# Tuning a minibinder against a Pseudomonas WGR domain protein

The target was a WGR domain-containing protein from Pseudomonas.

Target sequence: MSRHFCLTRRSPGVVTRIECAIHPLAGGQGLWTLLCAAGLDAAQPSAVKAQGPFHGLAEAQAVLGEIIDNLRGQGYRNVDEPSIWCLHMQAELRRQNAGRGHPAGDFRWVP

Its binding site lay mostly on beta strands, where Val14, Ile18, Cys36, Ala38, Gly39, Leu40 and Ala47 formed a largely nonpolar surface alongside polar Arg9, Ser46, Lys49 and Gln51. A helix bearing Ile67 and Gln74 completed the site, together with nearby loops. All structures and outcomes here come from computer modelling, so they are plausible predictions that no experiment has checked.

The starting minibinder had 94 residues: MKEYTEEEIAKEVMKEFSELSDEYFKEKYGVSKKEFEELLREEIKEFRKKTGIKLGKRFLDEVVLVIKLFMSVSGRTSKEEVRESIRRILKNVR

Co-folded model of the target and the binder:
Amino acid sequence: MSRHFCLTRRSPGVVTRIECAIHPLAGGQGLWTLLCAAGLDAAQPSAVKAQGPFHGLAEAQAVLGEIIDNLRGQGYRNVDEPSIWCLHMQAELRRQNAGRGHPAGDFRWVP
Amino acid sequence: MKEYTEEEIAKEVMKEFSELSDEYFKEKYGVSKKEFEELLREEIKEFRKKTGIKLGKRFLDEVVLVIKLFMSVSGRTSKEEVRESIRRILKNVR
Repeated sequence: MSRHFCLTRRSPGVVTRIECAIHPLAGGQGLWTLLCAAGLDAAQPSAVKAQGPFHGLAEAQAVLGEIIDNLRGQGYRNVDEPSIWCLHMQAELRRQNAGRGHPAGDFRWVP
Repeated sequence: MKEYTEEEIAKEVMKEFSELSDEYFKEKYGVSKKEFEELLREEIKEFRKKTGIKLGKRFLDEVVLVIKLFMSVSGRTSKEEVRESIRRILKNVR
């Protein structure tokens, strides 16, 4: 199952983009977080948020799936494009990992 | 082509959430509807004073998008995070 989604919605004169991903948290406790970035398609994200922690991959995947379904109900469509906001979400993951015991040694972006 | 005033933008944004109670909006978003409107008008006023740029539908859509994102991703949202998000949206305006 995919752990990263890019979705867009077309409005007159503008395209909005949302990227969502789940990622393990540092500390080896089996915890996961969900990261979302939203904004215009060609710009820096207007917002980046995290949700969690989740106890295990399956719980995080279930929440991700609900978010994707809700976005599709709002008119968003999946796109098969590379992430354009990976670094912004990575920065949020670092913030989420602050104080979890392995800030530098556990830093690895794994999709 | 239509340009929006500060009041029209705030009204149109909050119209998207009019069916939600004030309590539910604050619980899910993190600030009240009133607090958000005040922040939005303050930031738009400052931006227009500095730049003279008029705001339209793109800005409105992006603000609504960000509110919906915050509501969909439950977490801590401070008044400062809301202000920062508005400022980021304004930086994208051209």

It engaged the target mainly through its fourth helix, laying Leu65, Val66, Leu69, Phe70 and Val73 against the strands. Each round altered the current lead, meaning the best design up to that point.

## Round 1: V73I

V73I scored about level with the starting design. The binder's Val73 had rested against target Cys36, Lys49, Ala50 and Gln51, whereas isoleucine, one carbon larger, kept only Cys36. Hydrogen bonds from binder Ser74 and Thr77 to the target also disappeared, yet these losses made little difference. Valine stayed.

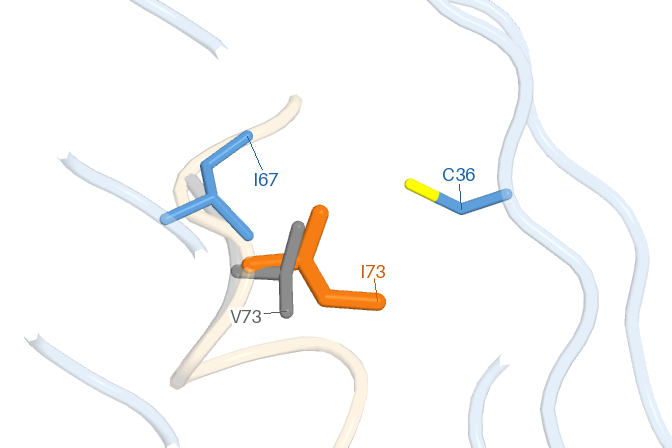
V73I near target Cys36 and Ile67, with the old binder laid onto the new pose, the old side chain gray, the new one orange and target residues blue. These views use one predicted model apiece and draw its polar contacts as dashes; the text counts only contacts that most of the models share.

## Round 2: F70A

With F70A, the design scored below the current lead. The binder's Phe70 had covered target Ala47 and Lys49, and with alanine the model could not place the binder reliably. An aromatic ring can lie along the hydrocarbon stem of a lysine, which a lone methyl group probably could not replace.

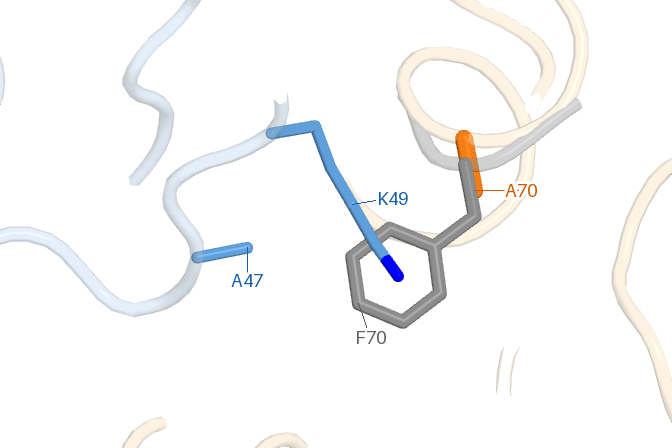
F70A beside target Ala47 and Lys49.

## Round 3: V73L

V73L scored neither above nor below the current lead to any real degree. Leucine only grazed target Cys36, Gln51 and Ile67, giving up valine's closer fit. The position seemed tolerant of aliphatic side chains in this pose, but there was no gain to keep.

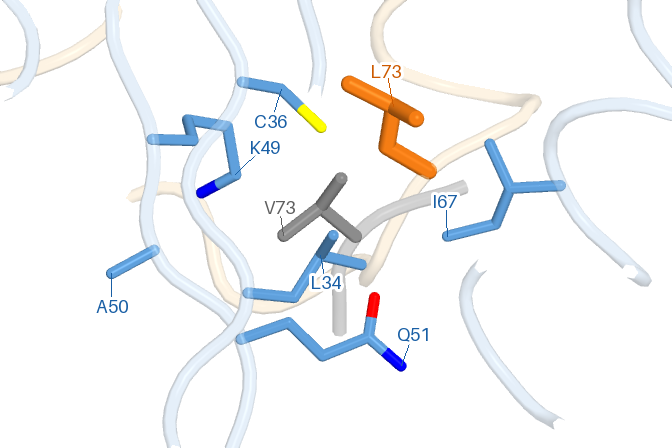
V73L among target Cys36, Lys49, Gln51 and Ile67.

## Round 4: L69W

L69W scored far below the current lead. The binder's Leu69 had sat over target Cys36, Ala38 and Ala47, and the tryptophan variant had no dependable docking position. Those small side chains lie close to the strand backbone, so a rigid double ring may have propped the helix away.

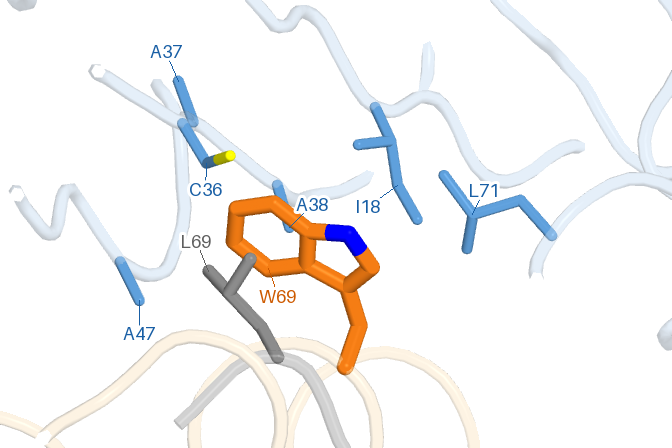
L69W laid onto the earlier design's pose, near target Cys36, Ala38 and Ala47.

## Round 5: V66L

The V66L variant scored far above the current lead and took its place. The binder's Val66 had touched target Ser46 and Ala47. Leucine instead met Gly39 and Leu40, and the whole binder shifted.

In the new pose, binder Glu62 and Leu65 reached target Val14, and binder Lys68 met target Gln74. Leu65 left target Thr16, and hydrogen bonds to target Ser46 and Gln51 were lost. Leucine's longer reach plausibly suited the space over a glycine, which has no side chain, though the repositioning may have mattered as much.

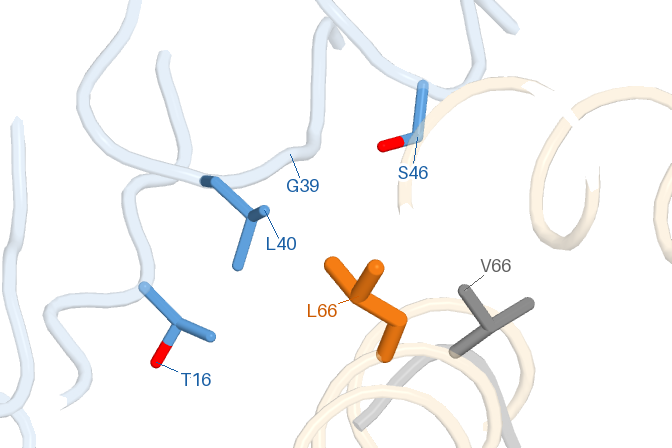
V66L near target Gly39, Leu40 and Ser46, with the old binder laid onto the new pose.

## Round 6: L65Y

L65Y scored far below the new lead. The binder's Leu65 had leaned on target Val14, and tyrosine kept that contact while adding Arg9 and Ser11. The extra contacts did not explain the drop, although a bulky ring with a polar tip may have fitted this edge poorly.

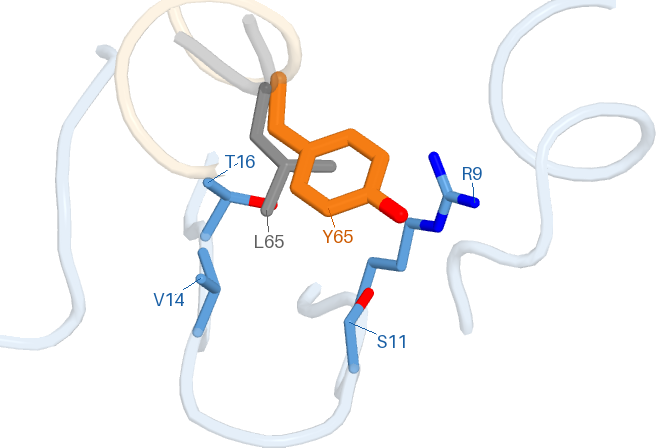
L65Y beside target Arg9, Ser11 and Val14.

## Round 7: L69A

L69A scored above the current lead and was carried forward. Since the shift, binder Leu69 had been touching target Ile18, Ala38 and Tyr76, while alanine touched only Ile18. Together with the tryptophan result, this suggested that space was tight and that a small, helix-favoring residue let the binder settle more comfortably.

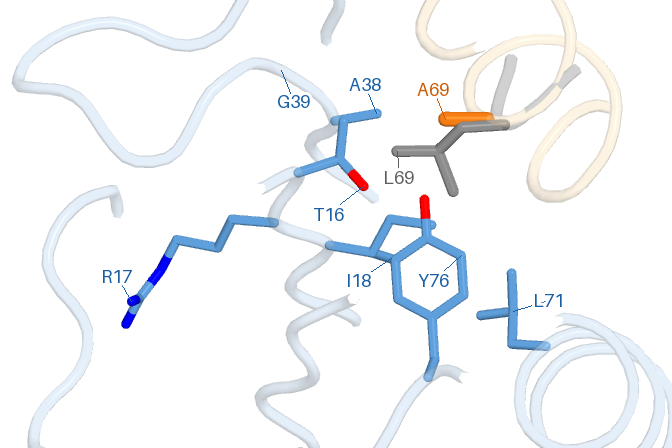
L69A near target Ile18, Ala38 and Tyr76.

## Round 8: L66N and A69L

Together, L66N and A69L scored far below the current lead. Binder Leu66 had covered target Gly39 and Leu40, and Ala69 had met Ile18, but the variant's placement was uncertain. Restoring Leu69 undid the previous gain. That leucine had been workable alongside Leu66, however, so a polar asparagine on a nonpolar patch probably added to the damage.

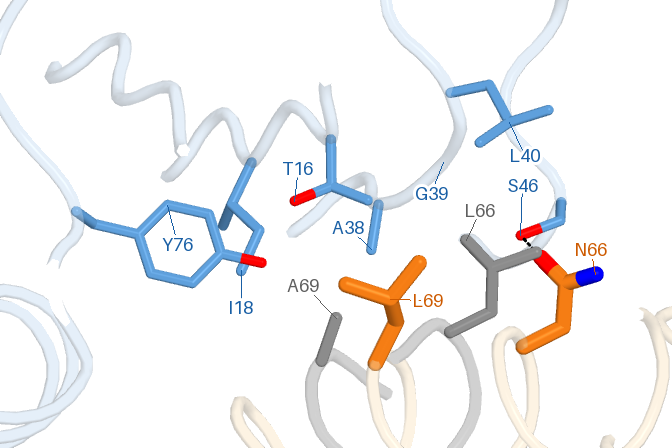
L66N and A69L near target Ile18, Ala38, Gly39 and Leu40.

## Round 9: S72H

The score for S72H fell far below the current lead's. The binder's Ser72 had hydrogen-bonded to target Gln74, and with histidine no convincing arrangement emerged. Histidine can form hydrogen bonds too, but its ring may have been too large for a spot so close to the target's helix.

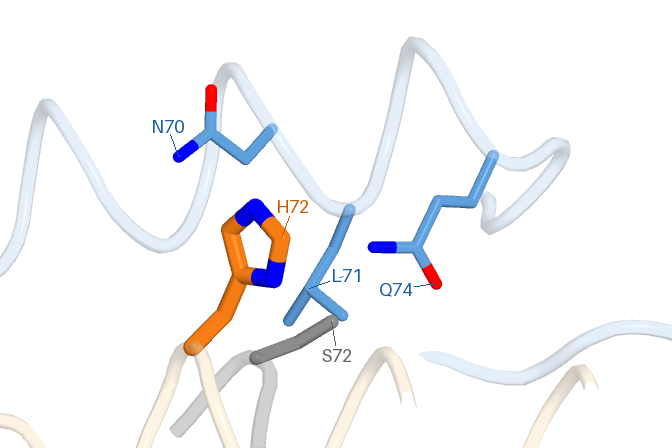
S72H beside target Asn70, Leu71 and Gln74.

## Round 10: L65F

L65F scored below the current lead. Like tyrosine, phenylalanine extended beyond leucine's partner, target Val14, to Arg9 and Ser11. Since this ring has no hydroxyl and still lost ground, aromatic size or shape looked like a shared problem.

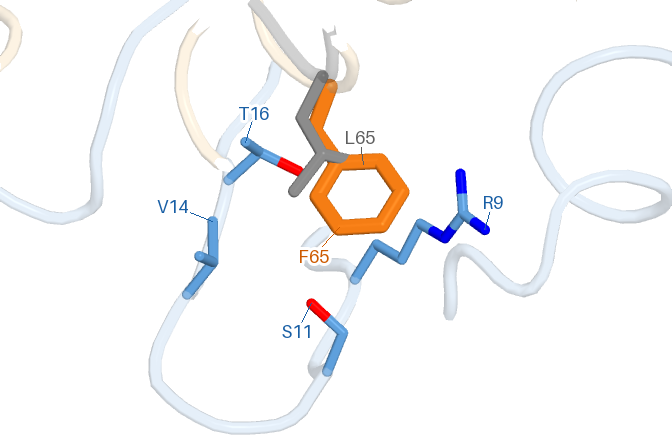
L65F beside target Arg9, Ser11 and Val14.

## Round 11: A69L and V73T

Pairing A69L with V73T gave a design that scored far below the current lead. Binder Ala69 and Val73 had both touched target Ile18, with Val73 also meeting Cys36 and making a backbone hydrogen bond to Gln51. The variant could not be docked with confidence. Threonine resembles valine in shape but brings a hydroxyl to a greasy spot, which may have compounded the return of Leu69.

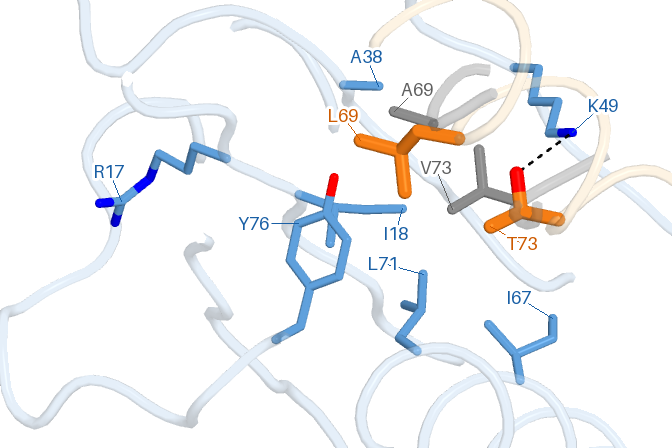
A69L and V73T near target Ile18, Ala38, Lys49 and Ile67.

## Round 12: L66M and R88Y

L66M with R88Y scored far below the current lead. Methionine kept leucine's contact with target Gly39 but lost Leu40. On the binder's fifth helix, tyrosine lay against target Ser46 and Ala47, where arginine had only brushed Ser46 and Val48.

Binder Glu62 and Leu65 also parted from target Val14, and binder Asn92 lost its hydrogen bond to Ser46. That end of the interface apparently loosened, but neither mutation could be blamed alone.

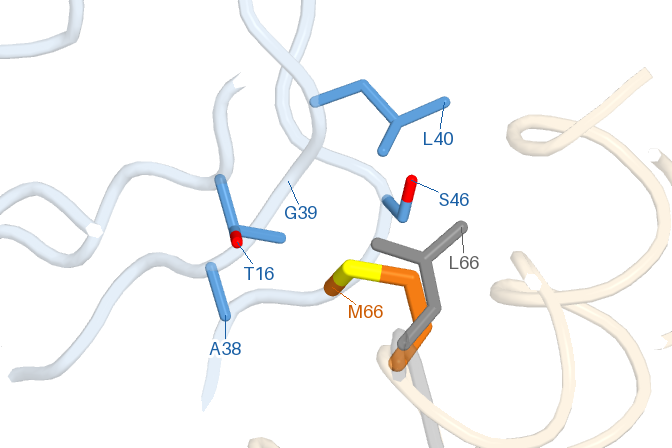
L66M near target Gly39, Leu40 and Ser46.

## Round 13: L65G

Removing a side chain with L65G left the design scoring below the current lead. Glycine lost the contact with target Val14 and only skimmed Arg9 and Thr16. Binder Phe70 gained target Ala47, evidently without making up the difference. Glycine also tends to destabilize helices, so leucine looked like a useful middle size between no side chain and a ring.

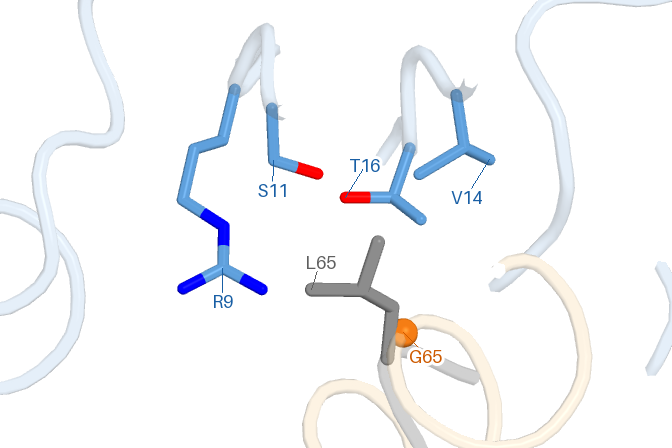
L65G near target Arg9, Val14 and Thr16.

## Round 14: E62Q and V73I

The combination of E62Q and V73I scored above the current lead and replaced it. Glutamine kept glutamate's contact with target Val14 while shedding its charge. Isoleucine retained valine's contacts with target Ile18 and Cys36 and the backbone hydrogen bond to Gln51, and added Ala37 and Lys49. Binder Asn92 lost a hydrogen bond to target Ser46.

V73I had been neutral before the pose shifted. It may have filled the new site better, or a neutral residue may have suited Val14, but the two effects were not separated.

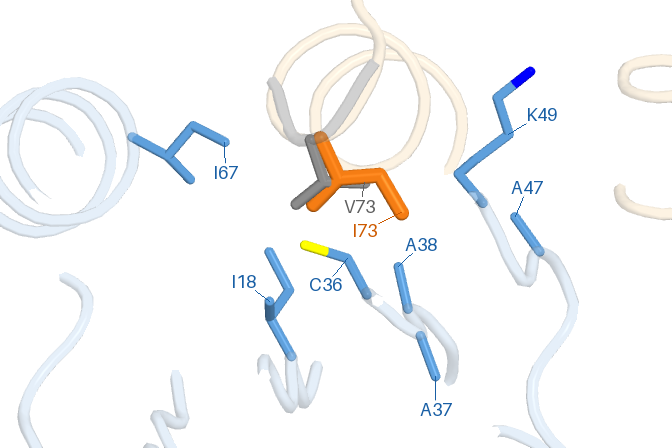
V73I among target Ile18, Cys36, Ala37 and Lys49.

## Round 15: R88N and N92K

R88N plus N92K scored about the same as the current lead, which stayed. The shorter Asn88 made only glancing contact with target Ser46, where arginine had rested. Lys92 still touched Ser46 but lacked asparagine's hydrogen bond to the backbone of target Pro45. This rim appeared to accept different polar residues.

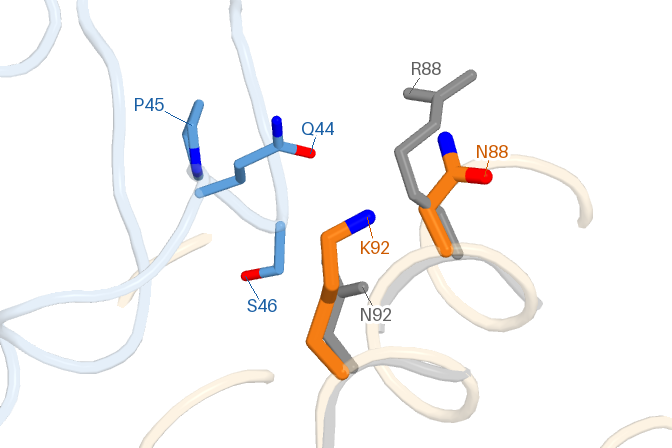
R88N and N92K near target Gln44, Pro45 and Ser46.

## Round 16: F70P

F70P landed far below the current lead in score. The binder's Phe70 had lain against target Lys49, and proline left the binding geometry unresolved. Besides removing the aromatic surface, as alanine had, proline cannot donate a backbone hydrogen bond and probably distorted the main binding helix.

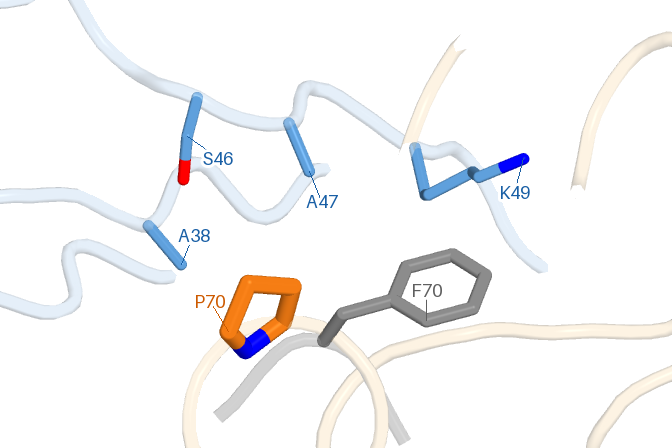
F70P near target Ala47 and Lys49.

## Round 17: S72K and E81Q

With S72K and E81Q, the design scored far below the current lead. Binder Ser72 had hydrogen-bonded to target Gln74, and binder Glu81 had formed a salt bridge with target Lys49. The model found no trustworthy pose for the variant. A long lysine could have crowded position 72, while neutral glutamine gave up the charge pairing, and either might explain the loss.

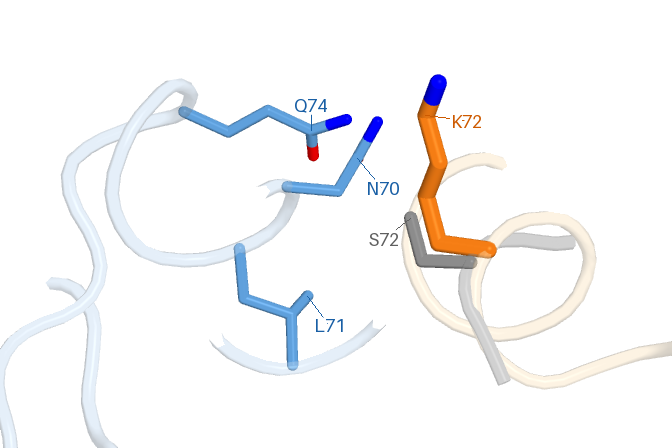
S72K beside target Asn70, Leu71 and Gln74.

## Round 18: R58N

R58N scored on a par with the current lead and was not kept. The binder's Arg58 had just reached target Gly13, and asparagine made no lasting contact. There was apparently little to lose at this end of the helix.

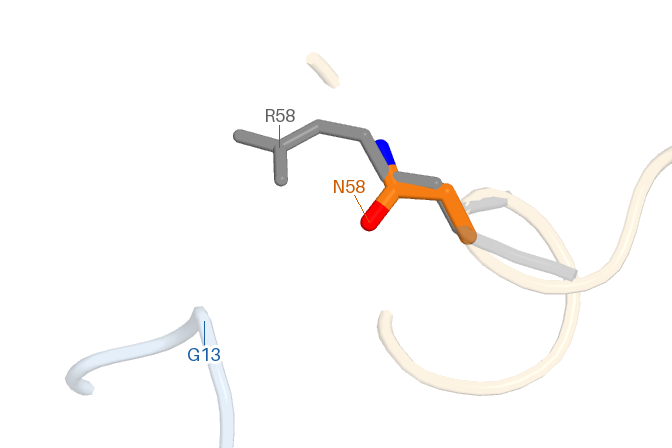
R58N near target Gly13.

## Round 19: K68T

K68T scored below the current lead. The binder's Lys68 had rested along target Gln74, which the shorter threonine scarcely reached. Farther away, binder Arg88 left target Ser46, and binder Asn92 lost its hydrogen bond to target Pro45. Threonine's short reach and poorer helix preference may have unsettled the binder's seating.

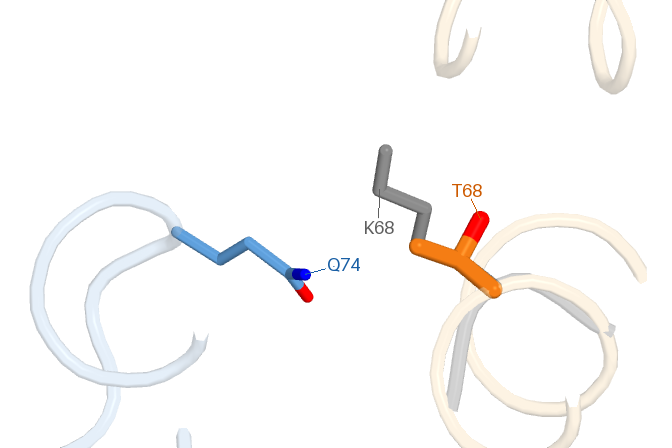
K68T beside target Gln74.

## What this target wants from a binder

The best design came from round 14 and carried E62Q, V66L, L69A and V73I. It scored far above the start, with a confidently predicted interface.

Final sequence: MKEYTEEEIAKEVMKEFSELSDEYFKEKYGVSKKEFEELLREEIKEFRKKTGIKLGKRFLDQVVLLIKAFMSISGRTSKEEVRESIRRILKNVR

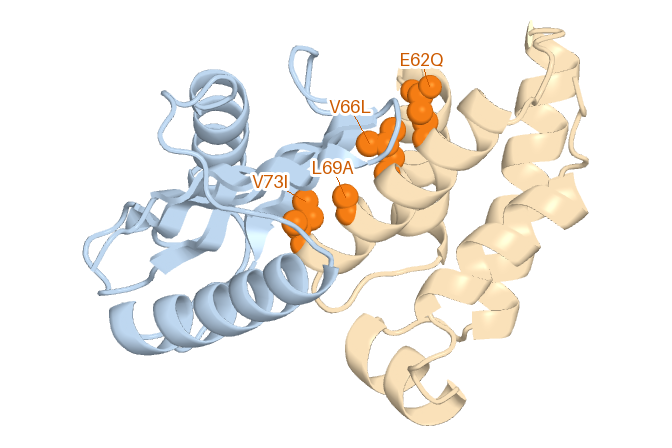
The final complex, with the target pale blue, the binder pale orange and side chains that differ from the start as orange spheres.

The predictions favored an unbroken helix presenting well-sized nonpolar side chains to the target's strands. Leucine did best at binder position 66, over target Gly39 and Leu40, and at 65, against Val14 and Arg9. Position 69 preferred a small alanine, 70 a phenylalanine against target Lys49, and 73 an aliphatic residue near Ile18 and Cys36. Isoleucine there improved the design only when paired with Gln62.

Around that core, the models favored keeping the binder's small Ser72 and long Lys68 beside target Gln74. Binder Glu81 paired with target Lys49, though its contribution was never isolated. Binder positions 58, 88 and 92 looked tolerant of polar substitutions.

The predictions argued against rings at binder positions 65, 69 and 72, glycine at 65, threonine at 68, and alanine or proline at 70. Less directly, they also disfavored polar residues at 66 and 73. Fit appeared to matter more than contact alone, since larger side chains sometimes touched more of the target and still scored lower.